# Designing a nanobody against the Vagococcus TnpV protein

The target is the TnpV protein from Vagococcus, or possibly one domain of it: MEHSQLSVYETFNQISSSEEATIYWGKYGRLALSCLKEQAPDVYVKLVMTNKLTPWVHETNEWLTAHRLRLLNKALDAAPLPKEASIKEIADHHIKISASLEETITMELINKIQTTSFVSP

The starting nanobody, numbered sequentially rather than by an antibody scheme, is: QVQLVESGGGLVRTGGSLRLSCAASGSDPNFGAMKWYRQAPGLQREWIATIGLLSKTEYASSVEGRFTGSRENEETVYLYLNNLEPEDTAVYYCEVREFLSLVDYWGQGTQVTVSS

The two are predicted to dock like this:
């Protein structure tokens, strides 16, 4: 059988502890890892020891990125700008909402890590 | 409580095609990546595809180019099986992980049988 190409997942496993793996994890992956280490260090160690850290970080980054988009859309729907809004008004509105979303996401992440059962069924 | 239901399996001749579906349901959570596995008799369960929310779908080398995954929404994904071979005969499972949890949810699987 001929090897043609490694998947993103396979590559991720090969470099999971390197600085390159950290960059690959994304903004929210890095945030989640930091929160996990601070809030649940025993779970962090368990994930490392069982070779599940890299998949957990990658999937968590993707979920939080998608979650942010959902929250942003809801916030914009709840506070719509006028049809005639200038480019500056639109940008300022998005900046304000984005800052609020980052705070919300960080609090949700901390709360969830503190309350989640980390056992498989 | 998360429930996963796989469907779309069946009997097909070599070279045929099938579409598998996986539907997740639960009270609340937005699901992340949904994964497809298969298990042939006497073999270990094999990962075959990961269908992400935002990222490109990833495939095992054994099925790349023949299988295509797609996501309808946060709760439903498909796996298109093309150019099926007898070696693709297996029970196909869908898996999802609840956000931040280590708890994986699996369906009961859907049987795919490829005859020569």
């Amino acid at each position: 059988m001929e090897h043609s190409q490694l998947s993103v997942y396979e590559t991720f496993n090969q470099i999971s502890s390197s600085e390159e793996a950290t960059i690959y994890w994304g903004k929210y992956g890095r945030l989640a890892l930091s929160c996990l280490k601070e809030q649940a260090p025993d779970v962090y160690v368990k994930l490392v020891m069982t070779n599940k850290l890299t998949p957990w970080v990658h999937e968590t980054n993707e979920w939080l990125t998608a979650h942010r988009l959902r929250l942003l859309n809801k916030a914009l729907d709840a506070a719509p700008l006028p049809k005639e809004a200038s480019i500056k008004e639109i940008a300022d509105h998005h900046i304000k909402i984005s800052a609020s979303l980052e705070e919300t996401i960080t609090m949700e992440l901390i709360n969830k890590i503190q309350t989640t059962s980390f056992v498989s069924p | 409580q998360v429930q996963l239901v796989e469907s779309g399996g069946g009997l097909v001749r070599t070279g045929g095609s099938l579409r598998l579906s996986c539907a997740a349901s639960g009270s609340d959570p937005n699901f992340g990546a949904m994964k497809w596995y298969r298990q042939a008799p006497g073999l270990q369960r094999e990962w075959i595809a990961t269908i992400g929310l935002l990222s490109k779908t990833e495939y095992a080398s054994s099925v790349e180019g023949r299988f295509t995954g797609s996501r309808e929404n946060e709760e439903t994904v498909y796996l298109y099986l093309n150019n099926l071979e007898p070696e693709d005969t297996a029970v196909y499972y869908c898996e999802v992980r609840e956000f931040l949890s280590l708890v994986d949810y699996w369906g009961q699987g859907t049987q795919v049988t490829v005859s020569s």

All structures here are computed, and every statement about binding comes from a prediction rather than a measurement.

## 1. Phe99→Trp

Which direction does predicted binding move with Phe99→Trp in the binder's CDR3? Upward, so this variant becomes the parent, the design on which further substitutions are made.

Phenylalanine rests against the target's Trp63, Leu64 and Lys112. Tryptophan gives up Leu64 but adds Glu59 and Thr60, so its broader ring may cover this helical surface better. The pose also shifts: the binder's Asn30, Glu74 and Leu100 gain hydrogen bonds to the target, while its Lys35 loses a salt bridge to target Glu59.

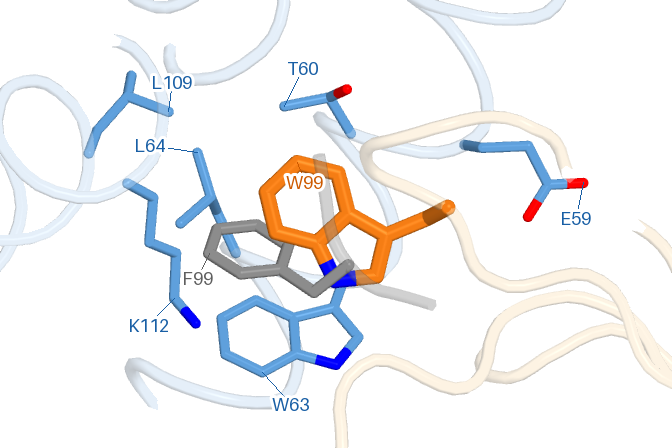
Phe99→Trp, with the old side chain in gray, the new one in orange and target residues, including Glu59, Thr60, Trp63 and Lys112, in blue. The close-ups each come from a single predicted structure, whose polar contacts are dashed; the text follows the consensus of the predictions, so the two can differ.

## 2. Leu53→Pro

Is predicted binding better after Leu53→Pro in CDR2, or not? It is worse, and the leucine stays.

Leucine lies against target Trp63 and makes a backbone hydrogen bond to target Glu62. Proline touches both residues but, having no backbone NH, cannot donate such a bond. The binder's Ser55 also loses a hydrogen bond to Glu62, suggesting a loosened hold on this carboxylate.

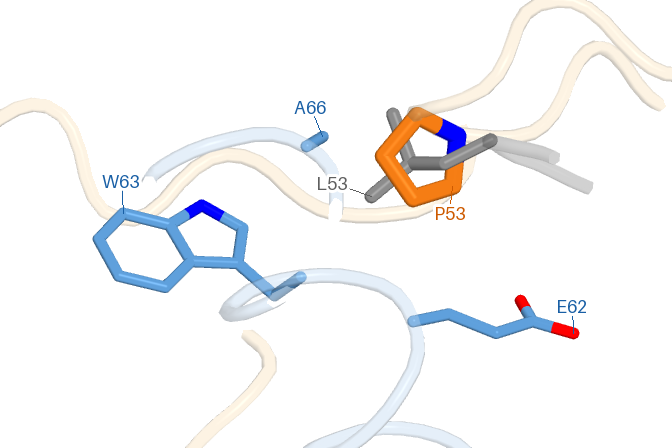
Leu53→Pro beside target Glu62, Trp63 and Ala66.

## 3. Gly32→Pro

How would you characterise the impact of Gly32→Pro, in CDR1, on the modelled bound state? It is greatly destabilised, and the parent stands.

Glycine only grazes target Glu59, and the proline variant yields no reliable pose to inspect. Glycine can adopt backbone angles that proline cannot, which may matter to this loop.

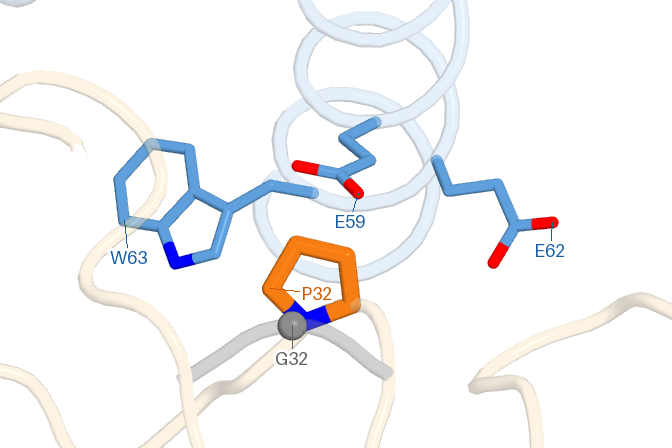
Gly32→Pro with target Glu59, Glu62 and Trp63.

## 4. Gly52→Asn

Is the CDR2 variant Gly52→Asn predicted to bind worse than the parent? Yes, so glycine is retained.

Glycine hardly reaches target Glu62, whereas asparagine presses against it and forms a hydrogen bond. However, the binder's Ser55 loses a hydrogen bond to the same glutamate. The new side chain seems to compete with an existing partner.

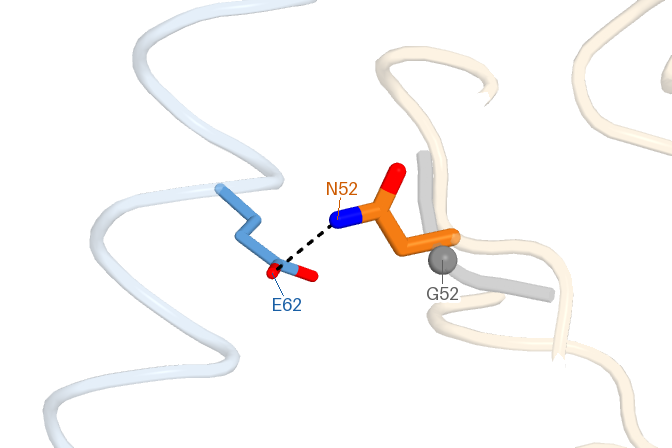
Gly52→Asn beside target Glu62.

## 5. Lys56→Arg

Which way does predicted binding move with Lys56→Arg in CDR2? It stays about level, and the substitution is not carried forward.

Neither side chain makes lasting contact with the target, and the positive charge is conserved. The binder's Leu53 and Leu54 settle against target Glu62, with no evident benefit.

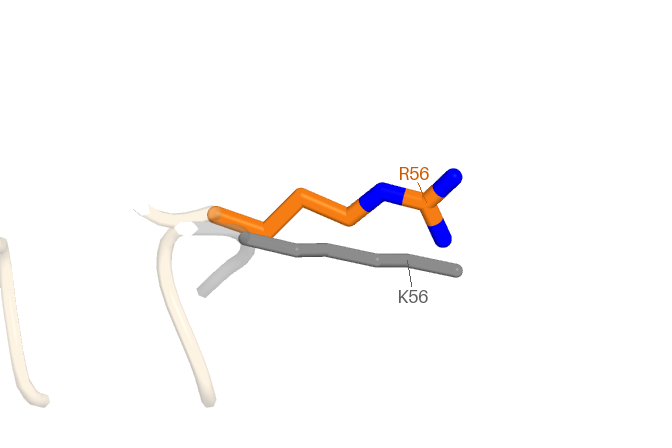
Lys56→Arg, with no target residue close enough to be drawn.

## 6. Ala33→Pro

Does Ala33→Pro in CDR1 make predicted binding better, or not? It makes it worse, so the parent keeps alanine.

Alanine's backbone hydrogen bond to target Glu59 disappears, and proline merely brushes target Glu62. The binder's Arg97 gains a salt bridge to Glu59, but its Ser55 and Glu74 lose hydrogen bonds to target Glu62 and Trp63, respectively. In this parent, the losses apparently outweigh the gain.

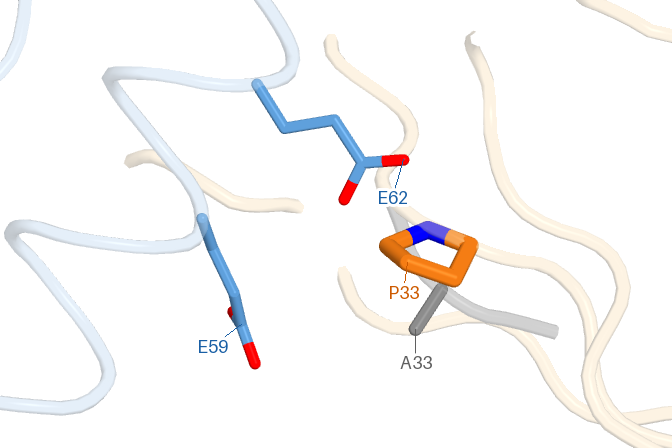
Ala33→Pro with target Glu59 and Glu62.

## 7. Leu102→Met

What does Leu102→Met in CDR3 do to the modelled bound state? It stabilises it, and this variant becomes the parent.

Leucine contacts target Trp56, while methionine contacts both Trp56 and Pro55. Its longer, unbranched side chain probably adapts better to these neighbouring rings. The binder's Trp99 also gains a backbone hydrogen bond to target Trp56.

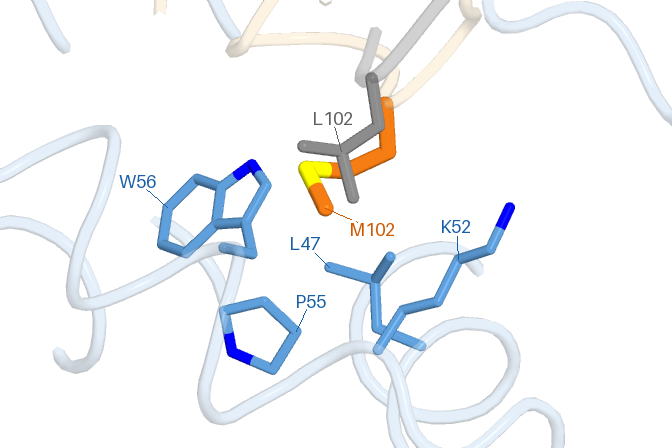
Leu102→Met among target Leu47, Lys52, Pro55 and Trp56.

## 8. Gly32→Pro

With Met102 in place, is the Gly32→Pro variant predicted to bind worse than the parent? Yes, and glycine stays.

This time there is a pose to examine. Proline sits against target Glu59 and Trp63, making more contact than glycine, and the binder's Arg97 gains a salt bridge to Glu59. Yet the binder's Asn30, Ala33 and Glu74 all lose hydrogen bonds, which suggests that the ring forces CDR1 out of a useful shape.

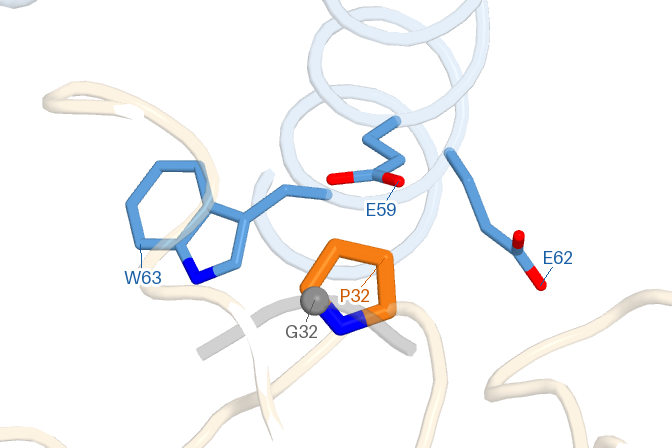
Gly32→Pro near target Glu59, Glu62 and Trp63.

## 9. Gly32→Arg

In which direction does Gly32→Arg take predicted binding? Sharply downward, leaving the parent unchanged.

A positive charge near target Glu59 might seem attractive, but arginine finds no stable partner. The pose moves, and the binder's Ala33 and Ser55 lose their hydrogen bonds to target Glu59 and Glu62, respectively. Together with the proline results, this suggests that the position needs glycine's smallness or flexibility.

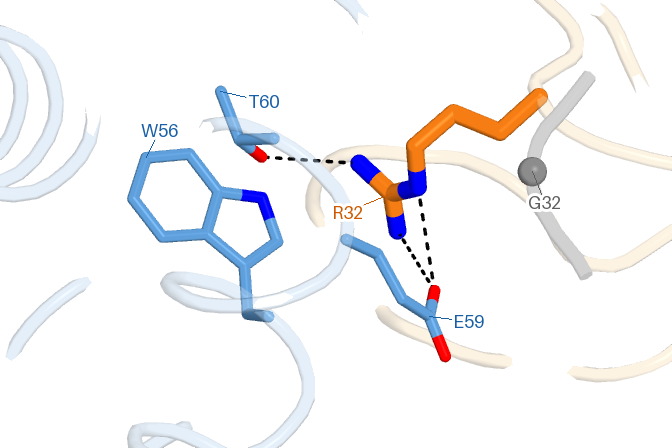
Gly32→Arg with target Trp56, Glu59 and Thr60.

## 10. Ser101→Thr

Is binding predicted to be better after Ser101→Thr in CDR3, or not? Better, yes, and threonine is carried forward.

Serine skims target Phe118, and threonine skims Thr116 and Ser117 in the same target loop. Such faint contacts do not explain the gain. The branched side chain might steady CDR3, but that is conjecture.

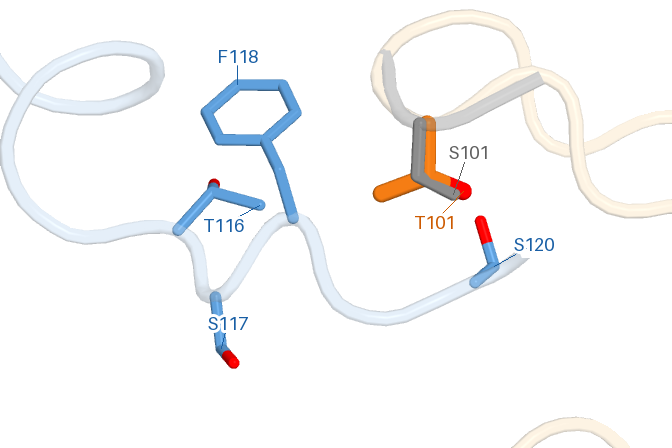
Ser101→Thr beside target Thr116, Ser117 and Phe118.

## 11. Leu100→Gln

How would you describe the effect of Leu100→Gln, in CDR3, on the modelled bound state? It is severely destabilised, so leucine remains.

Leucine nestles against the target's Lys112, Thr116 and Phe118, and makes a backbone hydrogen bond to target Trp56. With glutamine, no trustworthy pose emerges. A polar amide is probably a poor match for an aromatic ring and the carbon-rich parts of lysine and threonine.

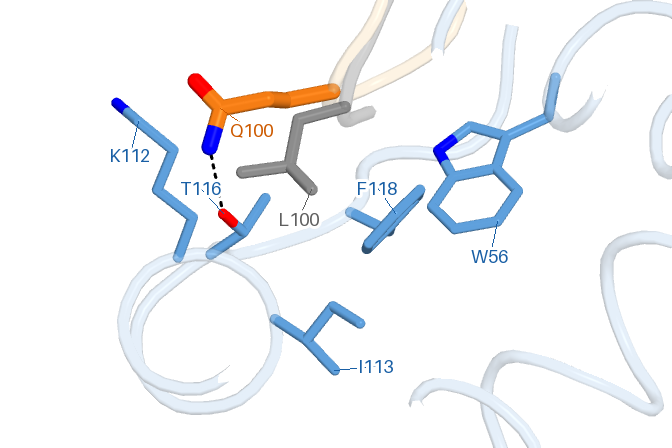
Leu100→Gln with target Trp56, Lys112, Thr116 and Phe118.

## 12. Asn30→Trp

Is the CDR1 variant Asn30→Trp expected to bind worse than the parent? Yes, much worse, and it is set aside.

Asparagine lies against target Lys112 and hydrogen-bonds to it. Tryptophan spreads over target Trp63, Glu108, Leu109 and Lys112, but that bond is gone, as are those from the binder's Ala33 and Glu74. The bulky ring appears to win surface at the expense of well-placed polar contacts.

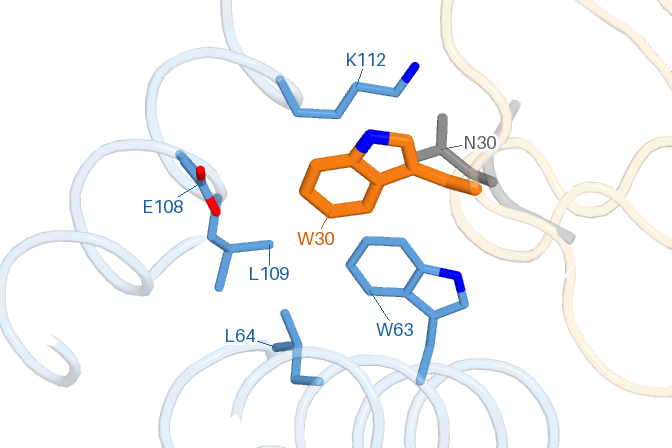
Asn30→Trp among target Trp63, Glu108, Leu109 and Lys112.

## 13. Ala33→Gln

Where does predicted binding go with Ala33→Gln? Essentially nowhere, so the parent keeps alanine.

Glutamine preserves the backbone hydrogen bond to target Glu59 and lays its side chain against that residue, as does the binder's Arg97. There seems to be room for a longer side chain here, though filling it brings no clear reward.

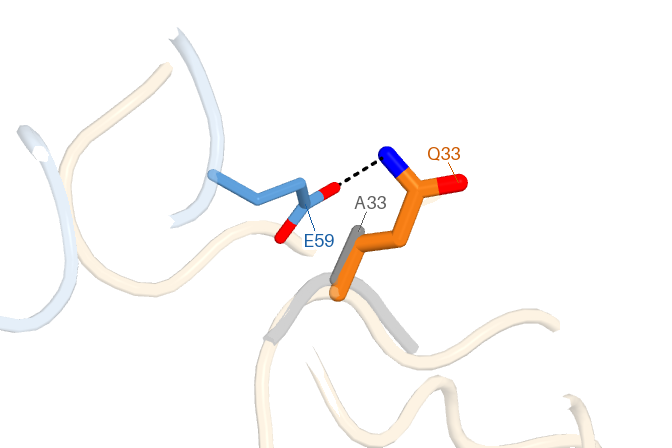
Ala33→Gln beside target Glu59.

## 14. Leu53→Lys

Is predicted binding better with Leu53→Lys, or not? It is far worse, and the substitution is dropped.

Leucine covers target Glu62 and Trp63 and makes a backbone hydrogen bond to Glu62. Lysine scarcely touches the glutamate, despite its opposite charge, and the binder's framework residue Glu74 loses its hold on Trp63. Since proline also falls short, the site probably favors a nonpolar side chain on an ordinary backbone.

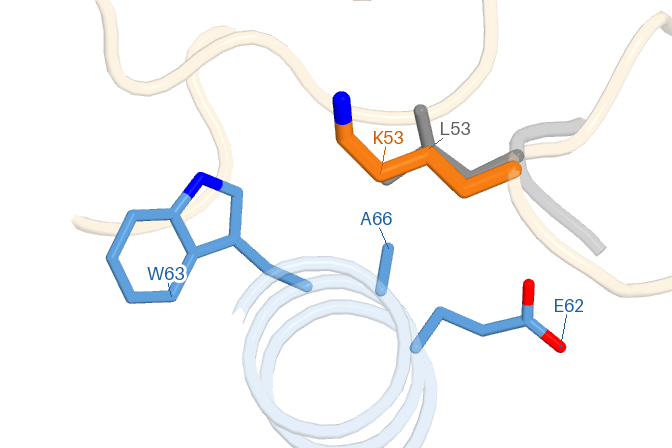
Leu53→Lys with target Glu62, Trp63 and Ala66.

## 15. Leu54→Phe

What is the impact of Leu54→Phe, in CDR2, on the modelled bound state? It is destabilised, and the parent stands.

Phenylalanine keeps leucine's contacts with target Glu62, Thr65 and Ala66 and extends to Leu69. No contact is lost, so the reason for the decline is unclear. A flat, rigid ring may simply fit this stretch of helix less comfortably.

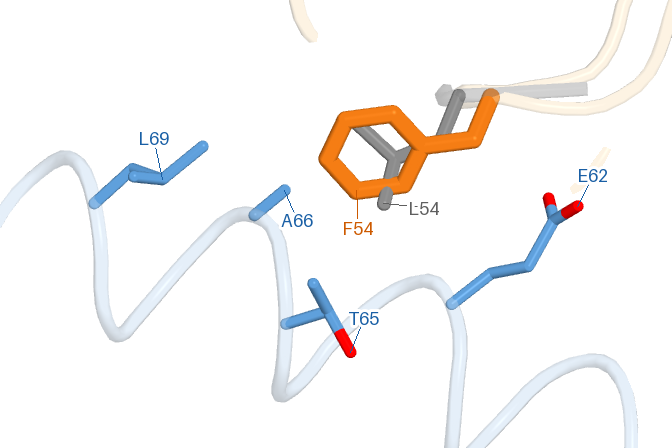
Leu54→Phe against target Glu62, Thr65, Ala66 and Leu69.

## 16. Thr101→Tyr

Does the Thr101→Tyr variant bind worse than the parent in the prediction? It does, so threonine stays.

Tyrosine makes firmer contact with target Thr116 than threonine does. Meanwhile, the binder's Trp99 loses touch with target Glu59, and its Leu100 with target Phe118. The large ring seems to unseat these neighbours.

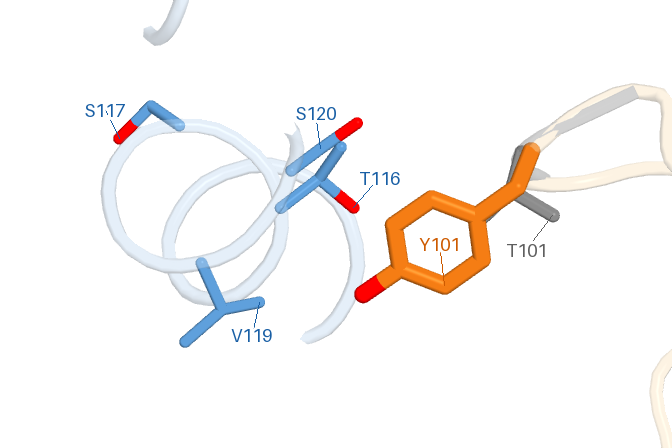
Thr101→Tyr near target Thr116, Ser117, Val119 and Ser120.

## 17. Ala33→Pro

Which direction does predicted binding move with Ala33→Pro, now that the parent has Met102 and Thr101? Upward, and this variant becomes the parent.

The backbone hydrogen bond to target Glu59 is again lost, and the binder's Arg97 again gains a salt bridge to it. This time, though, proline rests against Glu59, the binder's Ser55 and Glu74 keep their bonds, and its Met102 extends to target Lys52 and Glu59. The altered CDR3 apparently lets proline fit, although the contributions of Met102 and Thr101 cannot be separated.

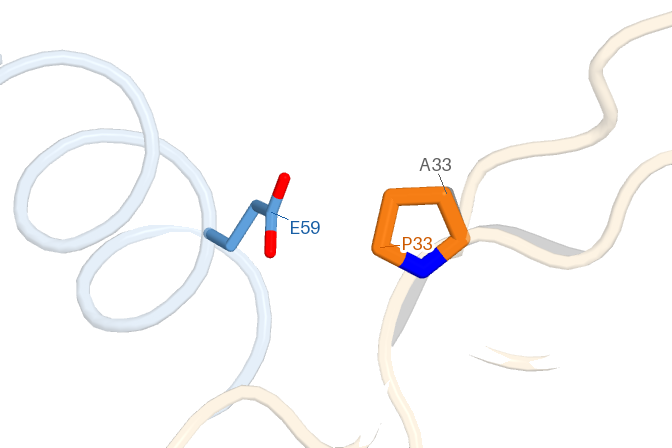
Ala33→Pro beside target Glu59.

## 18. Met102→Leu

Is predicted binding better after restoring the original residue with Met102→Leu, or not? It is worse, so methionine is kept.

Methionine spans target Lys52, Pro55, Trp56 and Glu59, while leucine reaches only Lys52 and Trp56. The binder's Trp99 also loses its backbone hydrogen bond to Trp56. This mirrors variant 7 and supports the idea that methionine's reach matters.

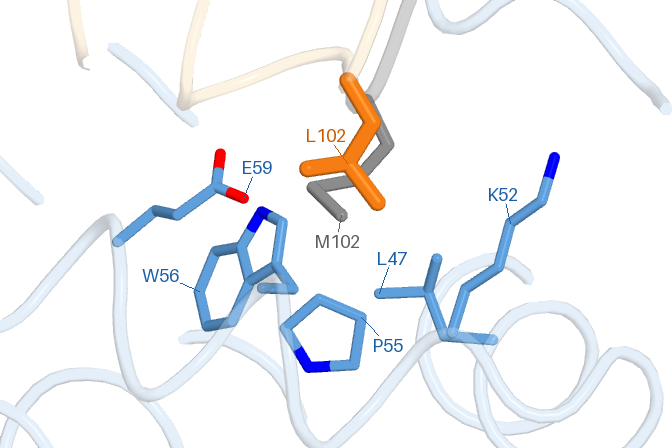
Met102→Leu among target Lys52, Pro55, Trp56 and Glu59.

## 19. Gly52→Asn

How would you characterise the impact of Gly52→Asn on the modelled bound state of the present parent? It is destabilised, and glycine remains.

As in variant 4, asparagine forms a hydrogen bond to target Glu62, which glycine barely approaches. Now the binder's Ser55 loses its backbone bond to Glu62, its Leu54 loses contact with that residue, and its Pro33 leaves target Glu59. In both parents, the added side chain seems to crowd an already occupied site.

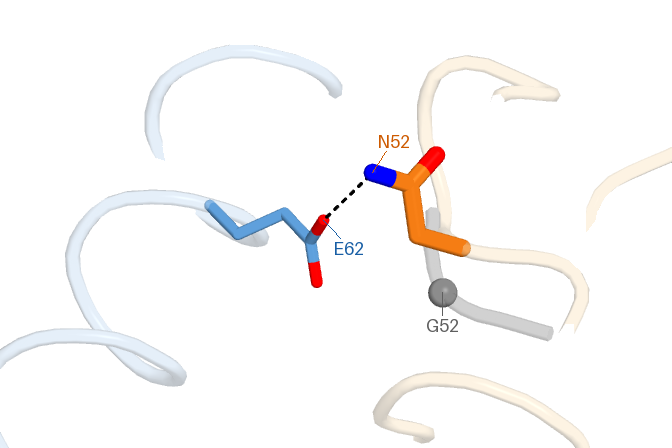
Gly52→Asn next to target Glu62.

## The best design and what the target favors

The best design is variant 17, which combines Ala33→Pro, Phe99→Trp, Ser101→Thr and Leu102→Met. It is predicted to bind far better than the starting nanobody, with a confidently modelled interface.

Its sequence is: QVQLVESGGGLVRTGGSLRLSCAASGSDPNFGPMKWYRQAPGLQREWIATIGLLSKTEYASSVEGRFTGSRENEETVYLYLNNLEPEDTAVYYCEVREWLTMVDYWGQGTQVTVSS

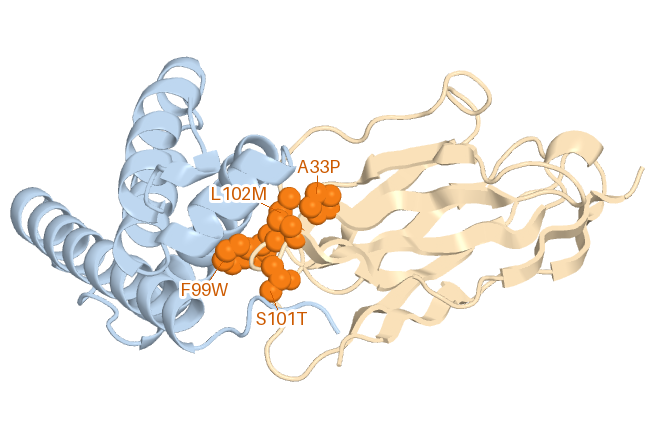
The final complex, with the target in pale blue, the binder in pale orange and the side chains that differ from the start as orange spheres.

The predictions favor a largely nonpolar CDR3 lying across the target's helices and the loop that holds Phe118. The binder's position 99 suits a broad aromatic, with tryptophan covering target Glu59, Thr60, Trp63, Leu109 and Lys112. Position 100 suits hydrophobic leucine against target Lys112, Thr116 and Phe118. Position 101 does best with compact threonine, and position 102 with flexible methionine over target Pro55 and Trp56.

Around this core, the models favor specific polar pairings: binder Ser55 with target Glu62, binder Arg97 with target Glu59, binder Glu74 with target Trp63, and binder Asp28 and Asn30 with target Lys112. In CDR2, they prefer leucines at positions 53 and 54 along the target helix from Glu62 to Ala66. Proline at binder position 33 is favored only with the later CDR3.

The predictions argue against replacing the binder's Gly32 or Gly52, putting glutamine at position 100 or proline at 53, and adding aromatic bulk at 30, 54 or 101. Positive charges at 32 and 53 also fare badly, despite the nearby target glutamates. On this surface, a new contact is rarely predicted to help when it costs the hydrogen bonds already in place.